Student: The target is a putative endonuclease from Bacteroidota: MIYSVYILYSDTSDRYYIGHTGNVEKRLYEHNNPEVQTKYTSKYLPWRIVAHIEVSQDRGEAMKLERFIKQQKSRNFIESLIANQKDIEFIEKLMSSALSKSQ

The starting design is a 94-residue minibinder: QDIDDIIKKIRKLAREALQSETITPETAAKTLKKMLKLARTATSLGDDDDDYAAALAKLNKIKNNNKRRLYEYYNIIIYLYFILRRRLLRARAA

A model of the two together, with the target as the first chain:
């Protein structure tokens, strides 16, 4: 199973949501269904996918990428990621930074 | 065997596939296979079929047809490129 990181966008509230999952389609459905999701995401319906990155069969690596993106605390960073998803050099740098190994 | 040259060749294959507007499950699978064959020429890596098999399994689940599905093919190619690149870099550092 490949775990992925996804970014959702709410057109009604102009907000992003970042998560990881083994099934992006199921997860998108859950976020958009008020009977299934958390109180936070139910406030800003509907959501659509704007970024999808296949990371690893190791869930921990997908969690590291999700955490890295959130830690930037930067809307500009999220928007750069969305715009550069097909740029392989961008994804290389993103993955290297997130899964860095100075550790 | 120059591991940096192998990585450059694999990256070129991935980039060419990502530029294709006509990618299909068959051409995506061919790209994945070519990438794996190049990585295997660096025998110090060993053969990691598990990541290739996972990429093919996901590719087979996508099942044709719309722009959203087309983008999913690109994501699988990028996934395998990144996995193979990491393994080749670890072999170079060893």
């Amino acid at each position: 199973m490949i775990y992925s990181v996804y970014i959702l966008y709410s057109d009604t509230s102009d907000r992003y949501y970042i998560g990881h999952t083994g099934n992006v389609e199921k997860r998108l459905y859950e976020h958009n269904n008020p009977e299934v999701q958390t109180k936070y995401t139910s406030k800003y319906l509907p959501w659509r996918i704007v970024a999808h990155i296949e990371v690893s069969q190791d869930r921990g690596e997908a969690m590291k990428l999700e955490r890295f993106i959130k830690q930037q605390k930067s809307r500009n960073f999220i928007e750069s990621l969305i715009a550069n998803q097909k740029d392989i050099e961008f994804i290389e740098k993103l993955m290297s930074s997130a899964l860095s190994k100075s550790q | 065997q120059d591991i940096d040259d192998i990585i450059k060749k694999i990256r070129k294959l991935a980039r060419e596939a990502l530029q294709s507007e006509t990618i299909t499950p068959e051409t995506a699978a061919k790209t994945l296979k070519k990438m794996l064959k190049l990585a295997r020429t660096a025998t110090s890596l060993g053969d990691d079929d598990d990541d290739y098999a996972a990429a093919l399994a996901k590719l087979n689940k996508i099942k044709n047809n719309n722009k959203r599905r087309l983008y999913e093919y690109y994501n699988i190619i990028i996934y395998l490129y990144f996995i193979l690149r990491r393994r080749l870099l670890r072999a170079r550092a060893a």

How does it sit?

Tutor: Every structure and outcome here is a computer prediction, not a measurement. The binder's helix 4 lies along the target, with Tyr79 against target Ile2 and the strand residues Glu54, Val55 and Ser56. Its Ile78, Tyr81, Phe82 and Arg85 meet the target helix bearing Ile88 and Glu92, as does binder helix 1. Binder helix 3 reaches target Ile2, Glu54 and Gln57.

Student: Were the binder to carry N75I and F82A, how would it fare?

Tutor: Likely far worse than the start. In helix 4, Asn75 hydrogen-bonds to target His52, and Phe82 covers target Met95 and Leu99. The substitutions remove both the amide and the ring, and the variant cannot be placed reliably. The start remains the running best.

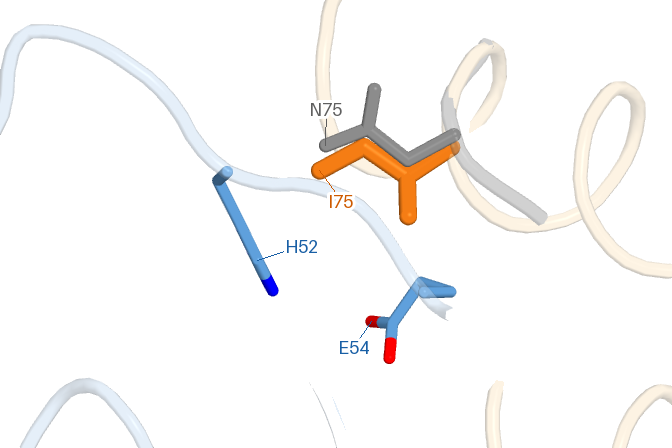
N75I overlaid on the earlier pose near target His52 and Glu54, with the old side chain gray, the new orange and target residues blue. Each close-up shows one of several predicted models, with close polar atoms joined by dashes; the description keeps to bonds found in a majority of the models.

Student: Do R11Y and K58E weaken binding?

Tutor: Yes, predicted binding falls sharply, with no dependable pose. Arg11 in helix 1 and Lys58 in helix 3 had salt bridges to target Glu92 and Glu54, respectively. Removing one positive charge and reversing another probably suits this acidic surface poorly.

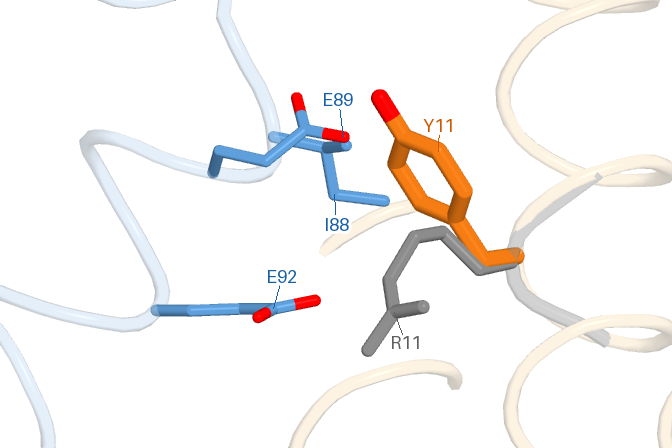
R11Y overlaid on the earlier pose near target Ile88, Glu89 and Glu92.

Student: Predict the consequence of I78V and I83G for target engagement.

Tutor: Probably weaker engagement. The shorter Val78 loses target Ile91, while binder Phe82 trades target Leu99 for Ile91 and Glu92. Binder Ile83 only grazed target Val55, but glycine there may destabilize helix 4.

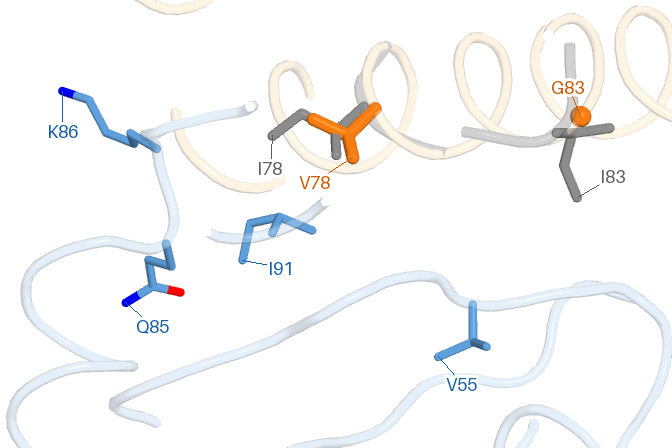
I78V and I83G with target Val55, Gln85, Lys86 and Ile91.

Student: Are A54I and Y79W bad news for binding?

Tutor: Yes, very bad news in the prediction, and the placement becomes uncertain. Binder Ala54 and Tyr79 both rested on target Ile2, so enlarging them may overcrowd that patch.

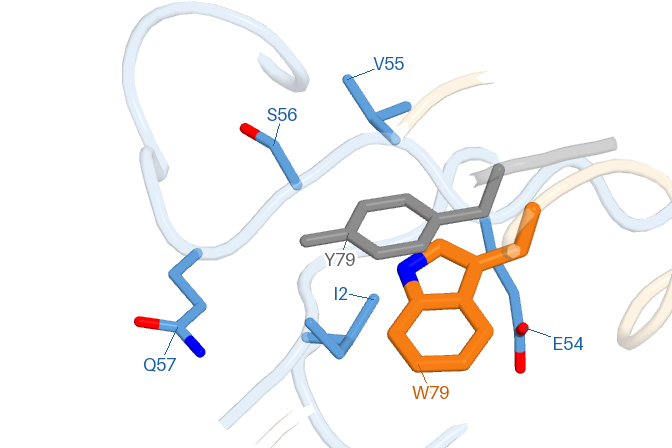
Y79W with target Ile2 and Glu54 through Gln57.

Student: How would A14F with D50Q fare against the running best?

Tutor: Likely far worse, with no trustworthy pose. Binder Ala14 just brushes target Ile88, where a phenyl ring may not fit. Binder Asp50 bonds to target Gln57 through its backbone, so that contact says little about changing its side chain.

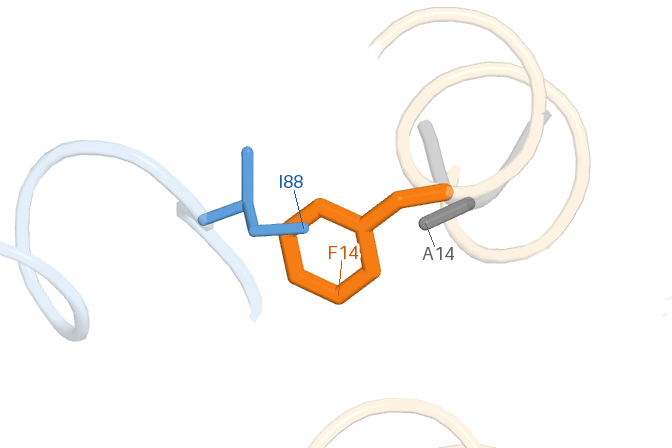
A14F overlaid on the earlier pose near target Ile88.

Student: Do I78M and Y81H weaken binding?

Tutor: No, they are predicted to strengthen it, and this becomes the running best. In helix 4, Met78 keeps target Ile91 and adds Ile88, perhaps because its flexible, nonpolar chain reaches further. His81 retains tyrosine's contact with target Ile88 and hydrogen bond to Glu92. Either substitution could be responsible.

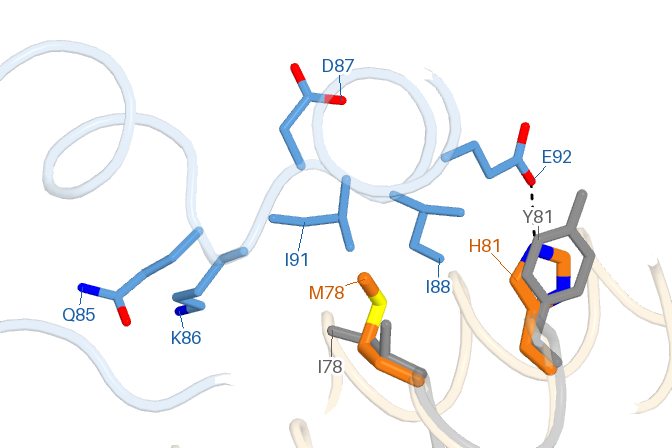
I78M and Y81H with target Gln85 through Ile88, Ile91 and Glu92.

Student: What should L18F and D50Y do to engagement?

Tutor: Probably weaken it greatly. Binder Leu18 skims target Lys86, and binder Asp50 has its backbone bond to target Gln57. With rings at both positions, no convincing arrangement emerges, and the old contacts do not explain why.

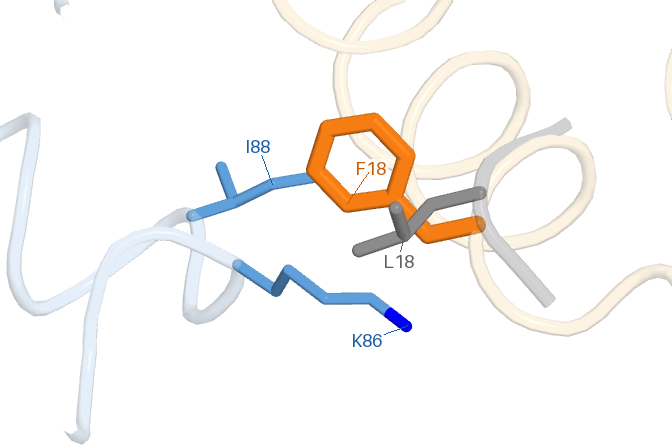
L18F overlaid on the earlier pose near target Lys86 and Ile88.

Student: Is the step to K61Y and N75P bad news?

Tutor: No, it is good news for predicted binding, and both carry forward. Lys61 in helix 3 had no stable partner, whereas Tyr61 hydrogen-bonds to target Glu25. Binder Pro75 gives up asparagine's bond to the target's His52 backbone and rests against Glu54. Proline may be tolerated because it sits near the start of helix 4. Binder Tyr71 also engages target Glu25, and binder Glu72 pairs with target Lys86.

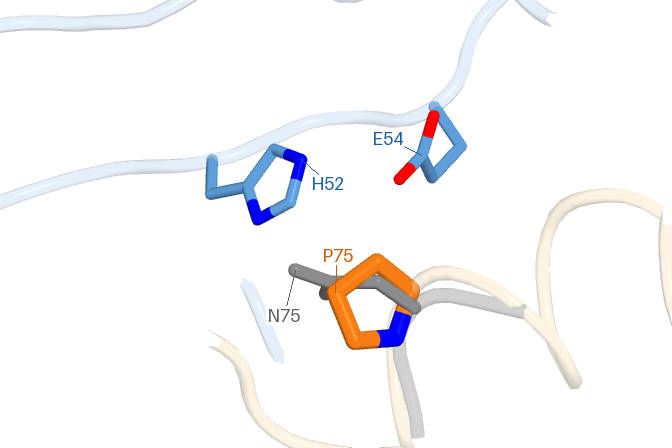
N75P with target His52 and Glu54.

Student: Were the binder to carry L18F and Y61F, how would it compare?

Tutor: Likely on par with the running best, which stays. Binder Phe18 touches target Ile88 as leucine did. Binder Phe61 lacks the hydroxyl and loses the bond to target Glu25, suggesting that bond matters little, unless the substitutions offset each other.

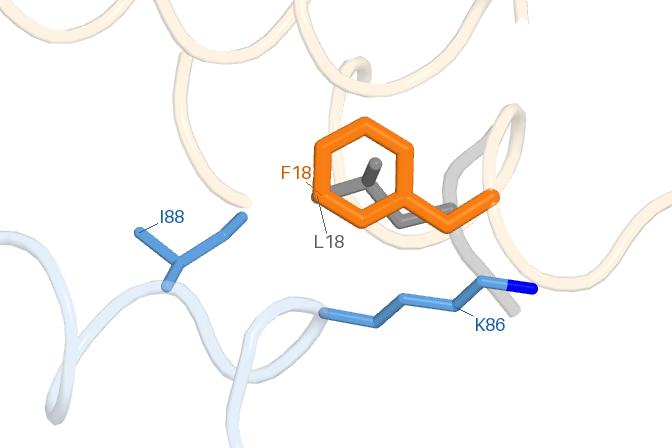
L18F with target Lys86 and Ile88.

Student: Do L18V and R85Y weaken binding?

Tutor: No, modelled binding strengthens, giving a new running best. Binder Val18 meets target Lys86 instead of Ile88. In helix 4, Arg85 had come to hardly touch target Glu92, whereas Tyr85 lies against it, perhaps offering a broader surface. Binder Arg11, Ala14 and Met78 gain packing too, although the salt bridges from binder Lys58 and Glu72 disappear.

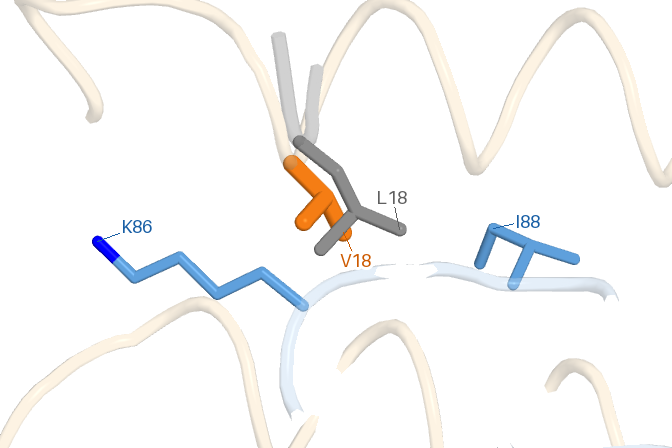
L18V with target Lys86 and Ile88.

Student: Predict the consequence of P75I and H81Y.

Tutor: Probably weaker engagement. Binder Ile75 keeps target Glu54 and adds His52, while Tyr81 makes the same contacts as histidine, so local contacts do not explain the decline. The cost may lie elsewhere, as binder Arg11, Ala14 and Ala54 lose packing against target Glu89, Ile88 and Gln57, respectively.

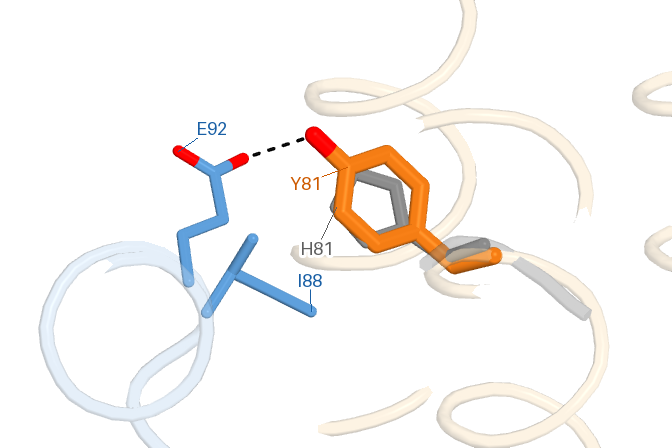
H81Y with target Ile88 and Glu92.

Student: Are V18Y and Y71A bad news?

Tutor: Yes, expected binding is far weaker. Binder Tyr18 keeps target Lys86 and adds Ile88. In the binder's loop, however, Ala71 loses tyrosine's hydrogen bonds to target Asn23 and the Glu25 backbone, and neighboring Leu70 also leaves Glu25. Releasing that loop plausibly outweighs the added contact.

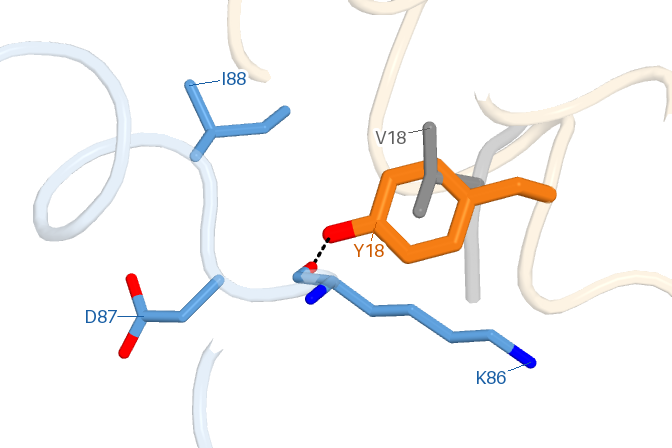
V18Y with target Lys86, Asp87 and Ile88.

Student: How would a binder with Y71H and Y79I fare?

Tutor: Likely far worse than the running best, with no reliable placement. Histidine may fall short of Tyr71's target partners, Asn23 and Glu25, and isoleucine may cover the target strand less well than Tyr79's flat ring.

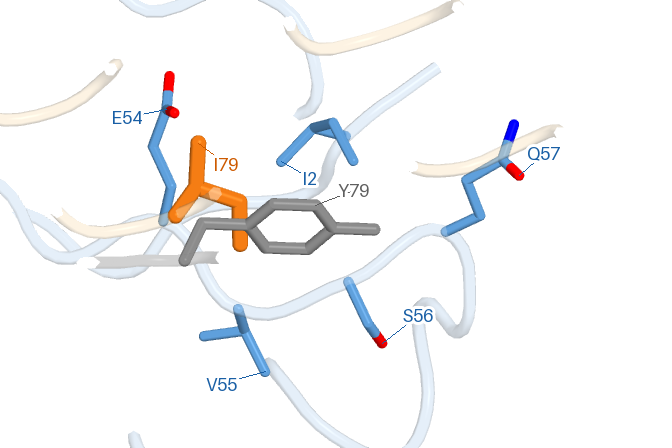
Y79I with target Ile2 and Glu54 through Gln57.

Student: Do I76A and Y79W weaken binding?

Tutor: Yes, greatly, according to the prediction. Binder Ala76, like isoleucine, only grazes target Glu54. Binder Trp79 keeps target Ile2, Glu54 and Val55 but loses Ser56, while binder Asp51 loses its bond to target Gln57 and binder Ala54 leaves Ile2. The larger ring may displace helix 3, though this step does not isolate it.

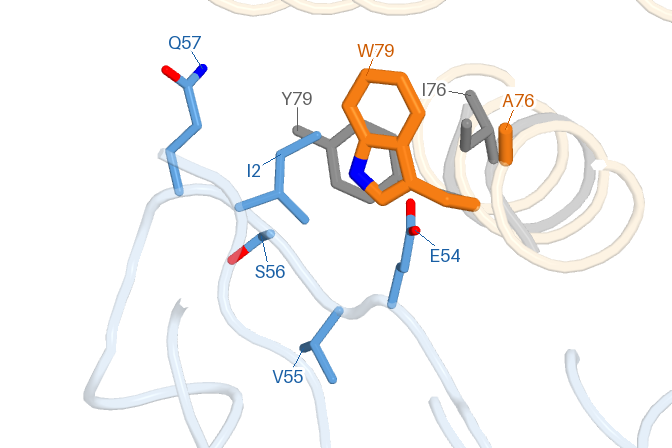
Y79W and I76A with target Ile2 and Glu54 through Gln57.

Student: What consequence do you expect from A14Q and R86S?

Tutor: Probably much weaker engagement, and the pose is unresolved. Binder Ala14 now sits against target Ile88, which may leave little room for polar glutamine. In helix 4, serine cannot replace Arg86's salt bridge to target Glu61.

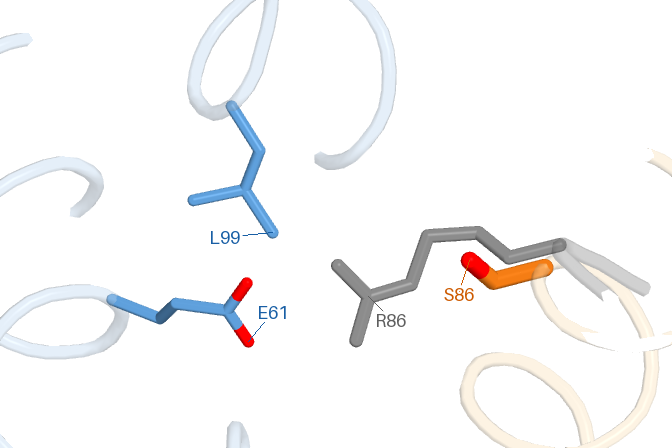
R86S overlaid on the earlier pose near target Glu61 and Leu99.

Student: Is D51Q with Y85H bad news?

Tutor: Yes, very bad news for computed binding. Binder Gln51 loses aspartate's hydrogen bond to target Gln57, and Asp50's backbone bond goes too. The binder's smaller His85 scarcely reaches target Glu92. New contacts from binder Tyr71 to target Val24 and His52 apparently do not compensate.

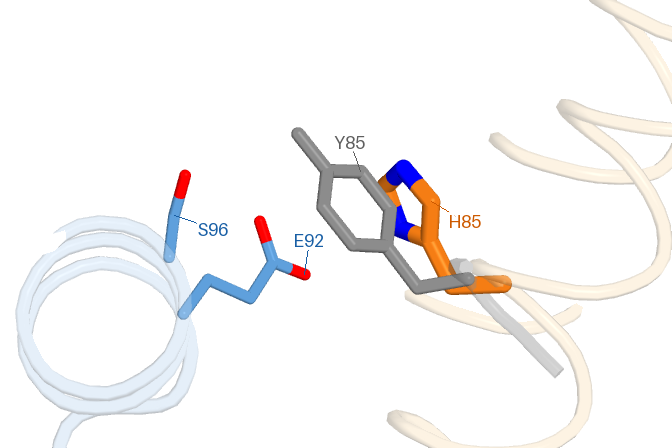
Y85H with target Glu92 and Ser96.

Student: Were the binder to carry R11E and R68E, how would it fare?

Tutor: Likely far worse, with no credible pose. Arg11 in helix 1 pairs with target Glu92, and Arg68 in the binder's loop with target Glu25. Glutamates would probably turn both attractions into repulsions.

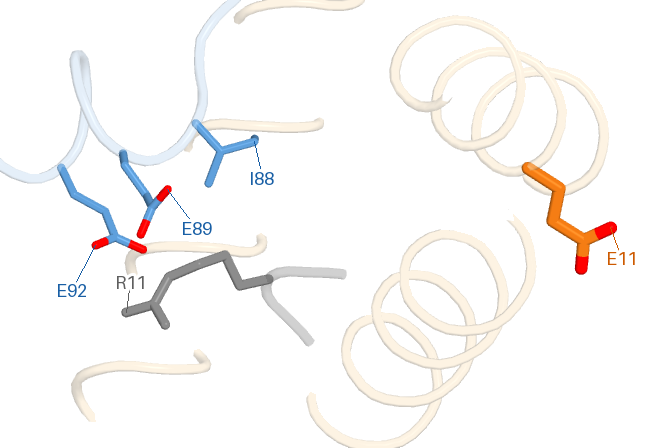
R11E overlaid on the earlier pose near target Ile88, Glu89 and Glu92.

Student: Which design comes out best overall?

Tutor: The one carrying L18V, K61Y, N75P, I78M, Y81H and R85Y. Its interface is confidently modelled, and its predicted binding is far better than the start's: QDIDDIIKKIRKLAREAVQSETITPETAAKTLKKMLKLARTATSLGDDDDDYAAALAKLNYIKNNNKRRLYEYYPIIMYLHFILYRRLLRARAA

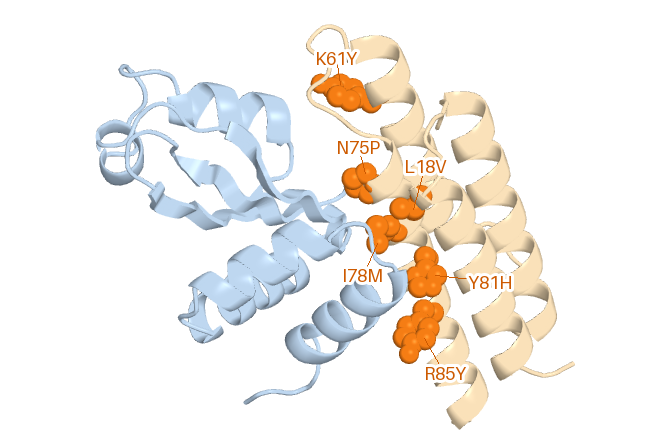
The final complex, with the target pale blue, the binder pale orange and side chains that differ from the start as orange spheres.

Student: What does this target want from a binder?

Tutor: The predictions favor close packing from helix 4: flexible Met78 against target Ile88 and Ile91, the rings of His81, Phe82 and Tyr85 around target Glu92, and Pro75 and Tyr79 on the target strand. Around that core, they favor positive charge at binder positions 11, 15, 68 and 86, facing target glutamates. They also favor hydrogen bonds from binder Tyr71 to target Asn23 and Glu25, and from binder Asp50 and Asp51 to target Gln57.

In the binder, they argue against reversing those charges, enlarging Ala14 or Ala54, shrinking Tyr71 or Phe82, and swapping Tyr79 for tryptophan or isoleucine. Since the substitutions come in pairs, each preference at a single position remains an inference.